# A nanobody against a DUF4286 protein, substitution by substitution

The target, a DUF4286 domain-containing protein from Cytophagales: MILYNITMNVDLRIEREFLRWMKDVHVPDVMNTGLPINNNVLKLLTEIDNGGATYTFQYWFQTMEDFLTYQSRYQSALQQQVADRYTNRYTSFRTLLEEV

The starting nanobody: QVQLVESGGGMVQPGGSLRLSCAASGFTLEEYFMSWVRRAPGKGPEWVSTIIGEEGETYYADSVKGRFTISRDNAKNTLYLQMNSLKPEDTALYYCARMGDVDYSSNDFVYWGQGTQVTVSS

Structure prediction before any mutation:
């Protein structure tokens, strides 16, 4: 299985609203593409004080081909959805992992 | 400036072959997920094939497995798609795309070329 993991550090002033919108709108929109089979939303508990809150948004894909299909068809629009709403209020990075 | 320029499209009969090329500039191919994506009339983008990283691991959509081969020439910074045993359903505008980099920290905007048309008909 393939794990697409997005780690986001968000401005504390928008943390509650960000998490609500992510869980109510963005994560469902990602899942509704039909390509991920599961998701997790996790908060980093061992955070260095950096002025933000850190969350990881995890999407599981059965195969690399399913992830590459998602990447090609949907990823740009879904990334832009977050960027449009929260301009300059977060940083993010992505890791792609394979279950061994 | 990132540029991707596709070529090699054309009209071919079923069972024929074509080789698409994508000349890349402004970046190093082996640092990225590099894909071929196609768009048939009235349809959304369909992933075809990807080559990844320094090792050059390759992946294919089920619909093209065994018929299409993705490759690259790092010295020429050029991506290729060899298409054999072409079928009418392969008719589409074929794009070369730089997906995300293998570096986890960068902004992962997708860059597309202008596309090259492949038409498979009797």
């Amino acid at each position: 299985m393939i794990l697409y993991n997005i780690t986001m550090n968000v401005d504390l002033r928008i943390e509650r609203e960000f998490l609500r919108w992510m869980k109510d709108v963005h994560v469902p929109d990602v899942m509704n593409t039909g390509l991920p089979i599961n998701n997790n939303v996790l908060k980093l508990l061992t955070e260095i004080d950096n002025g933000g809150a850190t969350y990881t948004f995890q999407y599981w894909f059965q195969t690399m081909e399913d992830f590459l299909t998602y990447q090609s068809r949907y990823q740009s629009a879904l990334q832009q959805q977050v960027a449009d709403r929260y301009t300059n209020r977060y940083t993010s990075f992505r890791t792609l992992l394979e279950e061994v | 400036q990132v540029q991707l320029v596709e070529s090699g499209g054309g009209m071919v009969q079923p069972g024929g072959s074509l080789r698409l090329s994508c000349a890349a500039s402004g970046f190093t191919l082996e640092e990225y997920f590099m894909s071929w994506v196609r768009r048939a009339p009235g349809k959304g983008p369909e992933w075809v094939s990807t080559i990844i990283g320094e090792e050059g691991e390759t992946y294919y959509a089920d619909s093209v497995k065994g018929r299409f081969t993705i490759s690259r020439d790092n010295a020429k910074n050029t991506l290729y798609l060899q298409m054999n045993s072409l079928k009418p359903e392969d008719t589409a505008l074929y794009y070369c795309a730089r997906m995300g980099d293998v570096d986890y920290s960068s902004n992962d905007f997708v860059y597309w070329g202008q596309g090259t048309q492949v038409t498979v008909s009797s």

The site comprised a helical surface, from target Met64 to Gln79, and neighboring strands carrying Tyr4 and Thr91 to Leu96. Binder Phe33, Trp47, Thr50 and Tyr59 gathered around target Leu68, while CDR3 reached toward target Gln71, Ser72 and Arg94. Numbering is sequential along each chain and follows no antibody scheme. All structures and binding effects here were computed, and only experiments could confirm them.

## The aromatic residues around the helical surface

The first mutant was p.Tyr59Ile/p.Tyr104Phe. Tyr59, in CDR2, had rested on target Met64 and Leu68, and Tyr104, in CDR3, on target Arg94. In this model, the pair appeared to leave the nanobody worse at binding. Ile59 kept only Met64, Phe104 moved to target Thr95, and the salt bridge from binder Lys65 to target Glu65 disappeared. Poorer coverage of Leu68, which binder Phe33 also left, may have contributed.

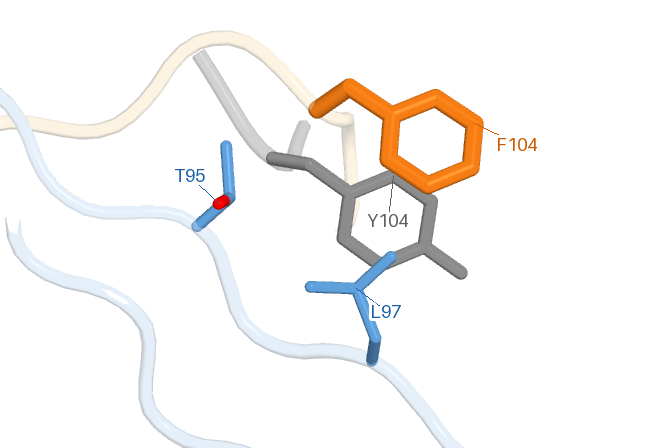
The p.Tyr104Phe site, with the old side chain (gray) overlaid on the new pose, the new one in orange, and target Thr95 and Leu97 in blue. In every panel, a dashed line is a polar contact in that particular model; only those that persist from model to model count as bonds in the text.

In p.Tyr104Met/p.Asp108Ala, the same tyrosine changed along with a CDR3 aspartate that only grazed target Gln79 and Arg94. My read of the prediction was a probable loss in affinity. Met104 merely brushed the target strand, Ala108 stayed peripheral, and binder Trp47 lost target Thr69 and Ser72. A flexible chain may have been a poor substitute for a ring lying against arginine.

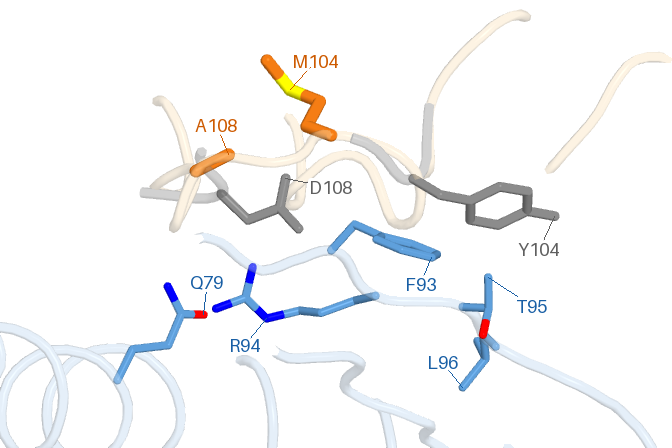
The p.Tyr104Met/p.Asp108Ala sites beside target Gln79 and Phe93 to Leu96.

Next came p.Phe33His/p.Met99Phe. Phe33, in CDR1, had bridged target Leu68 and Leu96, while Met99, in CDR3, lay against target Gln71 and Ser72. The predicted outcome was a steep decline in binding. The nanobody could not be placed reliably, leaving no contacts to interpret. A polar ring between leucines and a rigid ring at position 99 were both plausible liabilities.

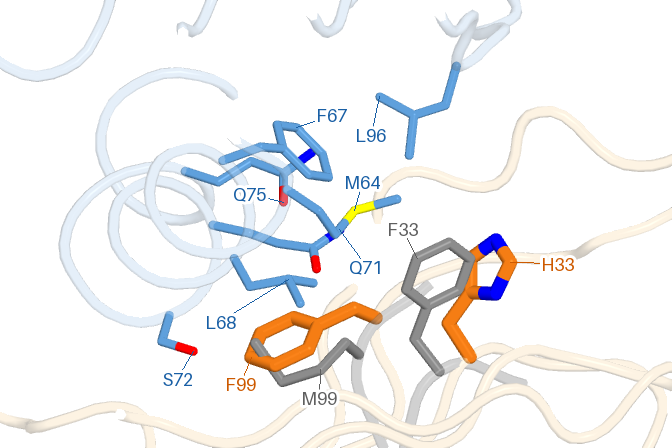
The p.Phe33His/p.Met99Phe sites among target Leu68, Gln71, Ser72 and Leu96.

The mutant p.Tyr59Asp/p.Phe109Val replaced the tyrosine over target Met64 and Leu68 and a CDR3 phenylalanine that skimmed target Gln80. Placed in the running best, the pair seemed strongly unfavorable to modelled binding. Again no dependable pose emerged. I suspected the cost of putting a carboxylate against a hydrophobic patch, although Val109 could not be excluded.

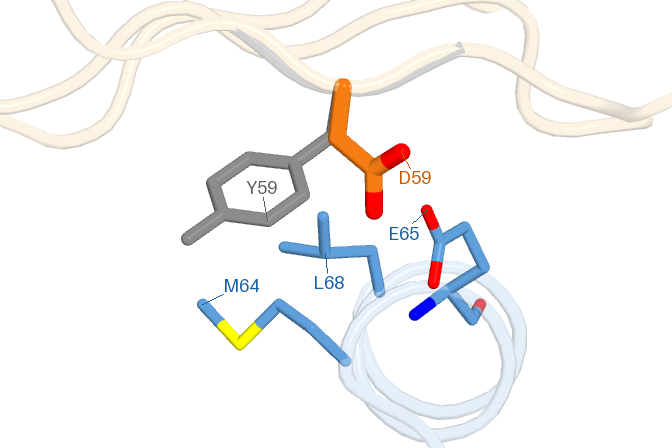
The p.Tyr59Asp substitution, overlaid on the earlier pose near target Met64, Glu65 and Leu68.

With p.Phe33Gly/p.Tyr104Val, the binder gave up the rings that had met target Leu68, Leu96 and Arg94. In this binder, that reduced predicted binding. The pose shifted, with Gly33 making no lasting contact and Val104 just reaching target Thr91 and Ser92. Binder Met99 found target Leu68 and binder Val102 found target Phe93, apparently too little to repay the lost aromatic surface.

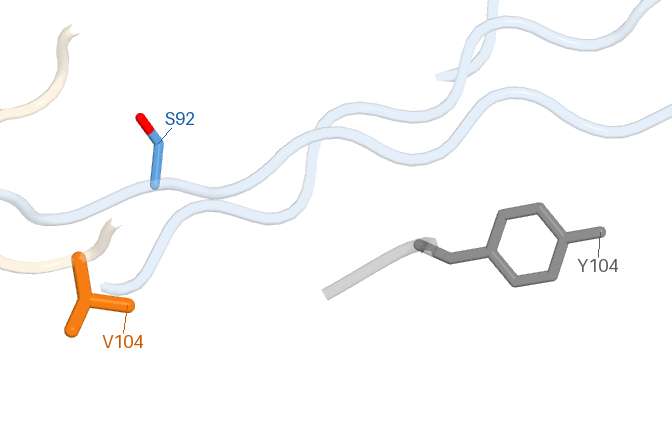
The p.Tyr104Val site near target Ser92, with the old binder overlaid on the new pose.

## CDR3 and the target strand

Still on the starting sequence, p.Ser105Met/p.Phe109Lys changed CDR3 residues that had only glancing contact with target Ser92 and Gln80, respectively. In this model, the nanobody appeared better at binding, and the mutant became the running best. Met105 lay against target Arg94 and hydrogen-bonded to it, backbone to backbone, while Lys109 had no persistent partner. That suggested useful pairing with the strand, though neither substitution was tested alone.

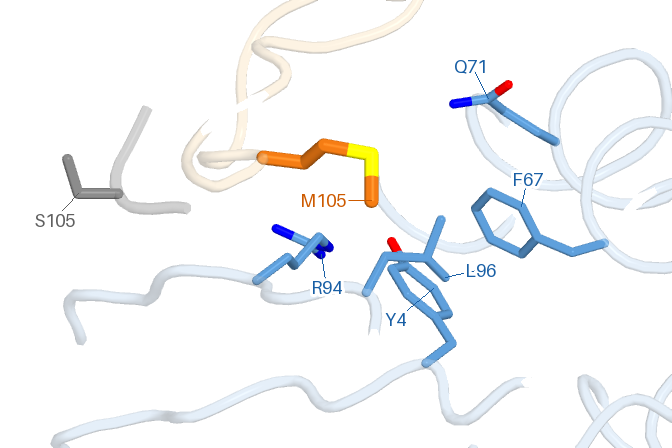
The p.Ser105Met site with target Tyr4, Phe67, Arg94 and Leu96, the old binder overlaid on the new pose.

In p.Met99Trp/p.Asn107Leu, the methionine against target Gln71 and Ser72 changed along with an asparagine at the fringe of target Arg94. I read the calculation as a probable loss in affinity. Trp99 hydrogen-bonded to Gln71 but left Ser72, Leu107 reached target Leu96, and binder Phe33 lost target Leu68. The bulky indole may have disturbed the neighboring fit.

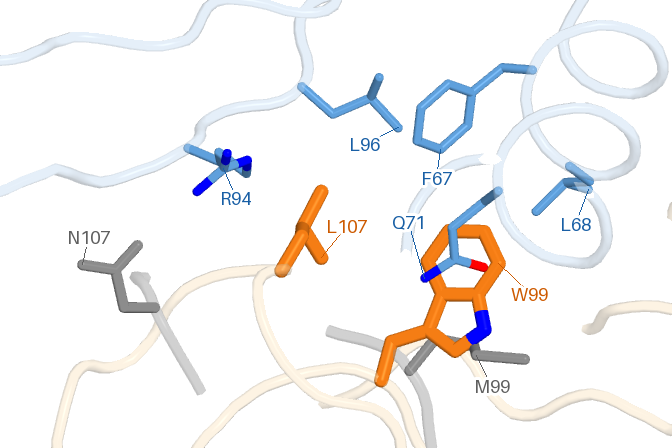
The p.Met99Trp/p.Asn107Leu sites with target Leu68, Gln71, Arg94 and Leu96, the old binder overlaid on the new pose.

The next change, p.Val102Phe/p.Asp103Gly, involved adjacent CDR3 residues with no consistent target contact. The computed outcome was an improvement in binding, and both were carried forward. Phe102 settled among target Tyr4, Phe67, Arg94, Thr95 and Leu96. Gly103 now paired with the backbone of Arg94, while binder Met105 and Ser106 paired with that of target Ser92. Probably the ring filled a largely hydrophobic pocket while glycine let the loop lie along the strand, but their contributions could not be separated.

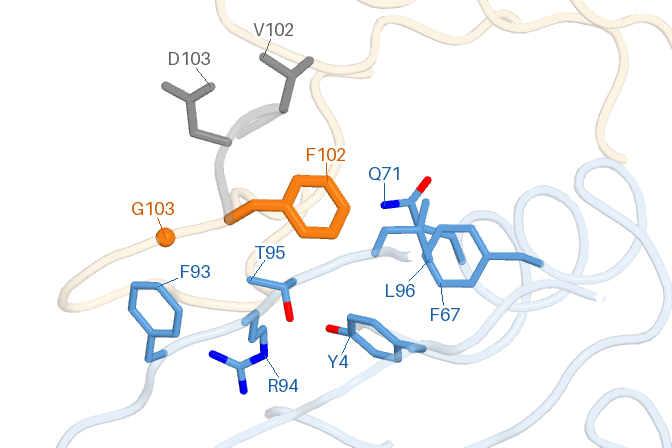
The p.Val102Phe/p.Asp103Gly sites with target Tyr4, Phe67 and Phe93 to Leu96, the old binder overlaid on the new pose.

## CDR3 between helix and sheet

The mutant p.Met99Glu/p.Asp108Gly followed. In the running best, Met99 still touched target Gln71 and Ser72, while Asp108 now lay against target Gln75 and Gln79, hydrogen-bonded to Tyr4 and formed a salt bridge with Arg94. The pair seemed unfavorable to predicted binding. Glu99 hydrogen-bonded to Gln71 and Ser72, and Gly108 made only a backbone hydrogen bond to Gln75. The new bonds may not have repaid the cost of stripping water from a charge at position 99.

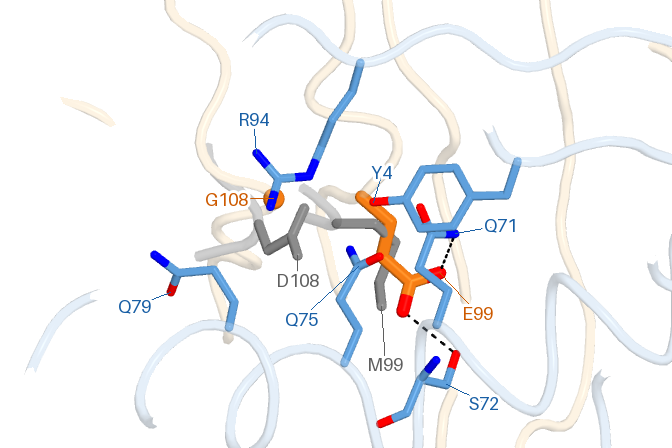
The p.Met99Glu/p.Asp108Gly sites with target Tyr4, Gln71, Ser72, Gln75 and Arg94.

In p.Met99His/p.Phe102Asp, that methionine changed together with the ring seated beside target Tyr4, Phe67 and Leu96. In this binder, the pair sharply reduced expected binding. His99 hydrogen-bonded to target Gln71, but Asp102 found no stable partner, and binder Gly103 lost its backbone bond to target Arg94. A short, charged side chain presumably could not hold the loop in that pocket.

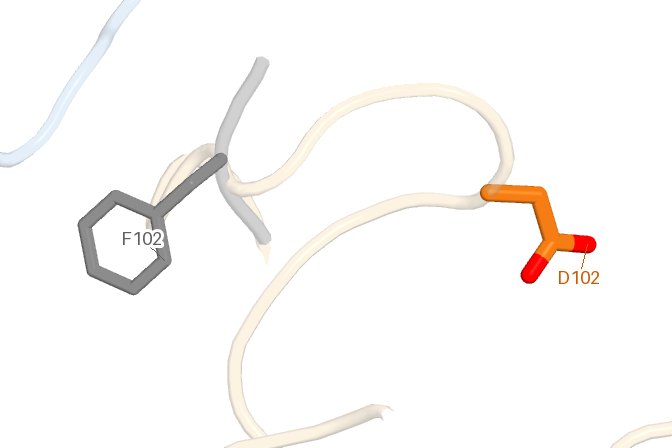
The p.Phe102Asp site, with the old binder overlaid on the new pose and no target residue close enough to draw.

The substitutions p.Gly103Asn/p.Asp108Glu altered the glycine paired with target Arg94 and the aspartate salt-bridged to it. In this model, they appeared to leave the nanobody a poorer binder. Glu108 kept the salt bridge and hydrogen-bonded to target Ser92, but Asn103 lost the backbone pairing, and binder Ser106 lost bonds to Ser92 and Arg94. The loop may have needed glycine's conformational freedom to follow the strand.

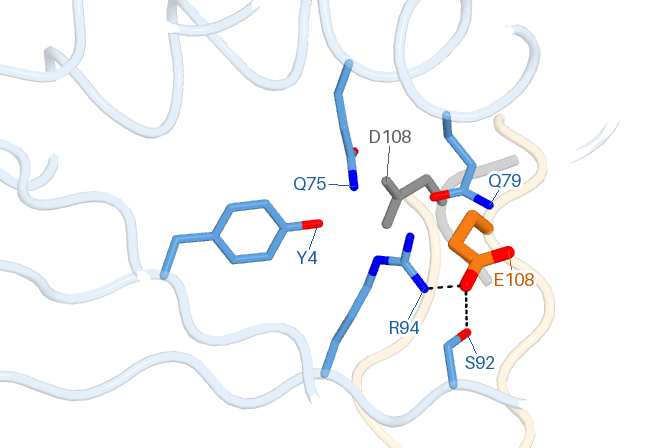
The p.Asp108Glu site with target Tyr4, Gln79, Ser92 and Arg94.

## The hydrophobic patch and its polar border

With p.Tyr59Ile/p.Phe102Asn, the changes fell on the tyrosine covering target Met64 and Leu68 and the phenylalanine in the pocket. My read of the model was a probable large loss in affinity. Ile59 touched target Met64 and Glu65 but again missed Leu68, Asn102 disengaged, and binder Phe33 lost Met64 and Leu68. Neutral asparagine left the pocket just as aspartate had, suggesting a need for hydrophobic bulk there.

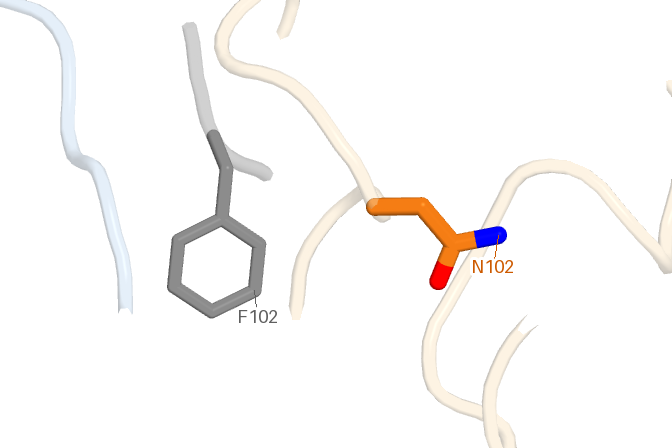
The p.Phe102Asn site, with the old binder overlaid on the new pose and no target residue within drawing range.

Next, p.Phe33Leu/p.Tyr59His replaced rings that both touched target Met64 and Leu68, with Phe33 also reaching target Leu96. The outcome for predicted binding was a marked decline. Leu33 kept only Leu68, whereas His59 retained the tyrosine's partners and added a hydrogen bond to target Glu65. Leucine was perhaps too small to span helix and strand, though histidine's polarity could also have hurt.

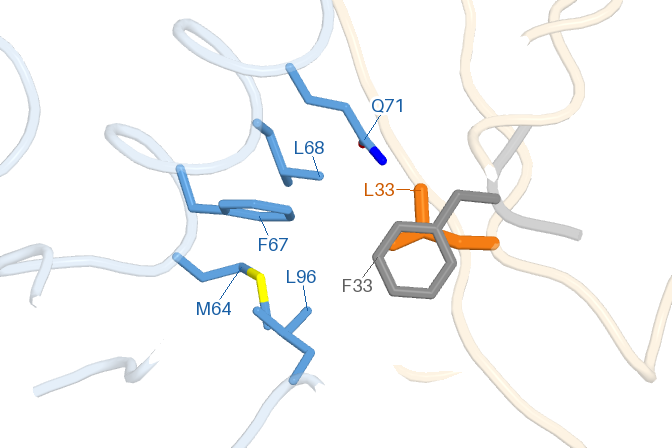
The p.Phe33Leu site with target Met64, Phe67, Leu68 and Leu96.

The mutant p.Met99His/p.Gly100Tyr changed the methionine on target Gln71 and Ser72 and a glycine in faint contact with target Gln71 and Gln75. In the running best, the pair seemed highly unfavorable to computed binding. His99 again hydrogen-bonded to Gln71 and Tyr100 leaned on Gln75, but binder Ser106 lost its bonds to target Ser92 and Arg94. Added bulk on the helical side may have levered CDR3 away from the strand.

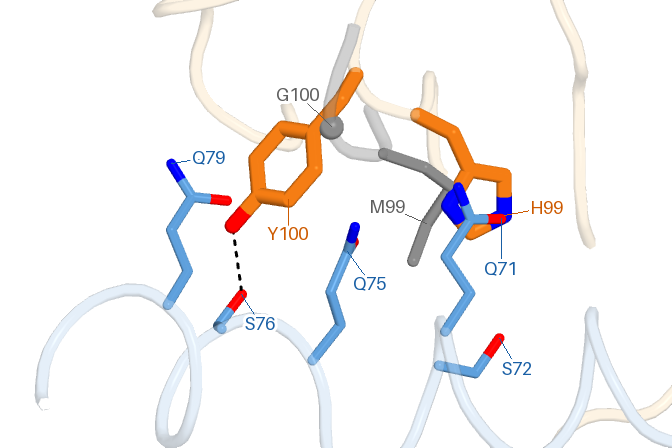
The p.Met99His/p.Gly100Tyr sites with target Gln71, Ser72, Gln75, Ser76 and Gln79.

In p.Thr50Val/p.Asp108Phe, a CDR2 threonine touching target Leu68 changed along with the aspartate among target Tyr4, Gln75, Gln79 and Arg94. In this binder, the pair greatly reduced modelled binding. Val50 kept Leu68, and Phe108 lay against Gln75, Gln79 and Arg94 without the salt bridge or the bond to Tyr4. Binder Phe33, Met99 and Phe102 lost target Leu68, Ser72 and Phe67, respectively, so a large ring in this polar corner may have unsettled the wider interface.

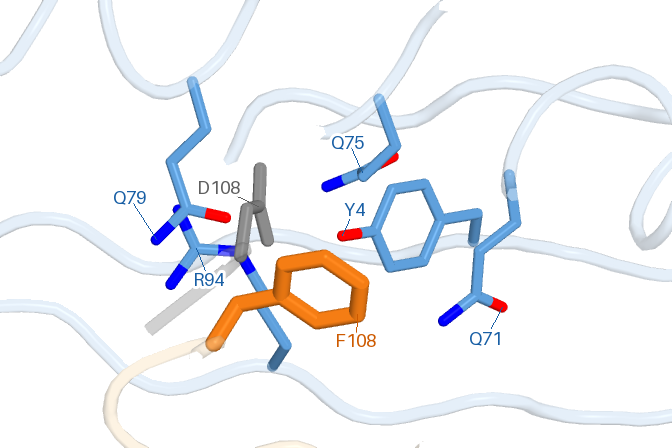
The p.Asp108Phe site with target Tyr4, Gln75, Gln79 and Arg94.

The mutant p.Met99Leu/p.Asp108Gly replaced the methionine against target Gln71 and Ser72 and the aspartate bridged to target Arg94. In this model, it appeared to leave the nanobody better at binding, and it became the running best. Leu99 rested on Gln71, framework Val37 met Ser72, and the backbones of binder Gly100, Asn107 and Gly108 hydrogen-bonded to target Gln71, Gln79 and Gln75, respectively. The salt bridge was evidently dispensable here. This mutant differed from p.Met99Glu/p.Asp108Gly only at position 99, so leucine was favored over glutamate, probably because it cost less to bury.

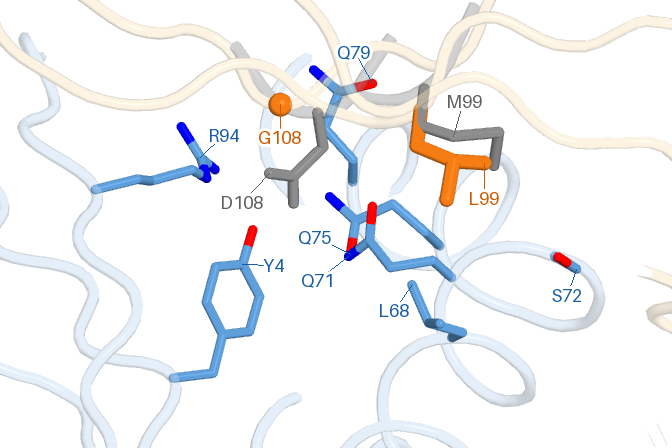
The p.Met99Leu/p.Asp108Gly sites with target Gln71, Ser72, Gln75, Gln79 and Arg94.

## The interface as a whole

The best design overall carried p.Met99Leu/p.Val102Phe/p.Asp103Gly/p.Ser105Met/p.Asp108Gly/p.Phe109Lys. It was predicted to bind far better than the starting nanobody, with a confidently modelled interface.

Its sequence: QVQLVESGGGMVQPGGSLRLSCAASGFTLEEYFMSWVRRAPGKGPEWVSTIIGEEGETYYADSVKGRFTISRDNAKNTLYLQMNSLKPEDTALYYCARLGDFGYMSNGKVYWGQGTQVTVSS

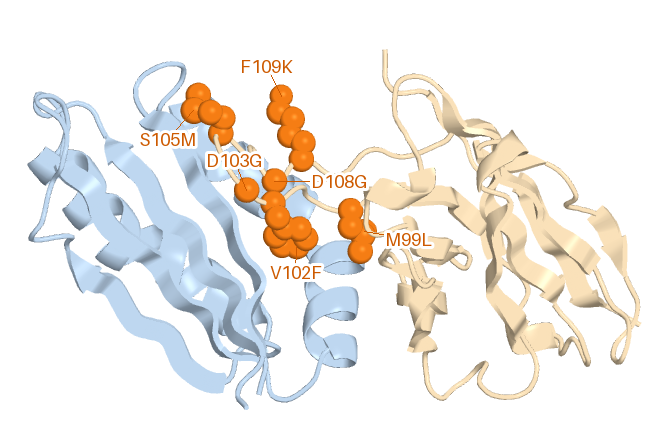
The final complex, with the target in pale blue, the binder in pale orange and the side chains that differed from the start as orange spheres.

Because substitutions came in pairs, most preferences at single positions remained inferences. On the helical surface, the predictions favored keeping the binder's aromatic Phe33, Trp47 and Tyr59 around target Leu68. They also favored a compact aliphatic residue at binder position 99 against target Gln71, and a hydrophobic ring at 102 among target Tyr4, Phe67 and Leu96.

Along the strand, they favored backbone pairing of binder Gly103, Met105 and Ser106 with target Ser92 and Arg94, with binder Tyr104 retained. Beside the target's glutamines, small residues at binder positions 100 and 108 fared best. The changes to avoid, by these predictions, were shrinking the rings at 33, 59 or 104, putting polar residues at 99 or 102, and adding rings at 99, 100 or 108, even where they offered a new hydrogen bond.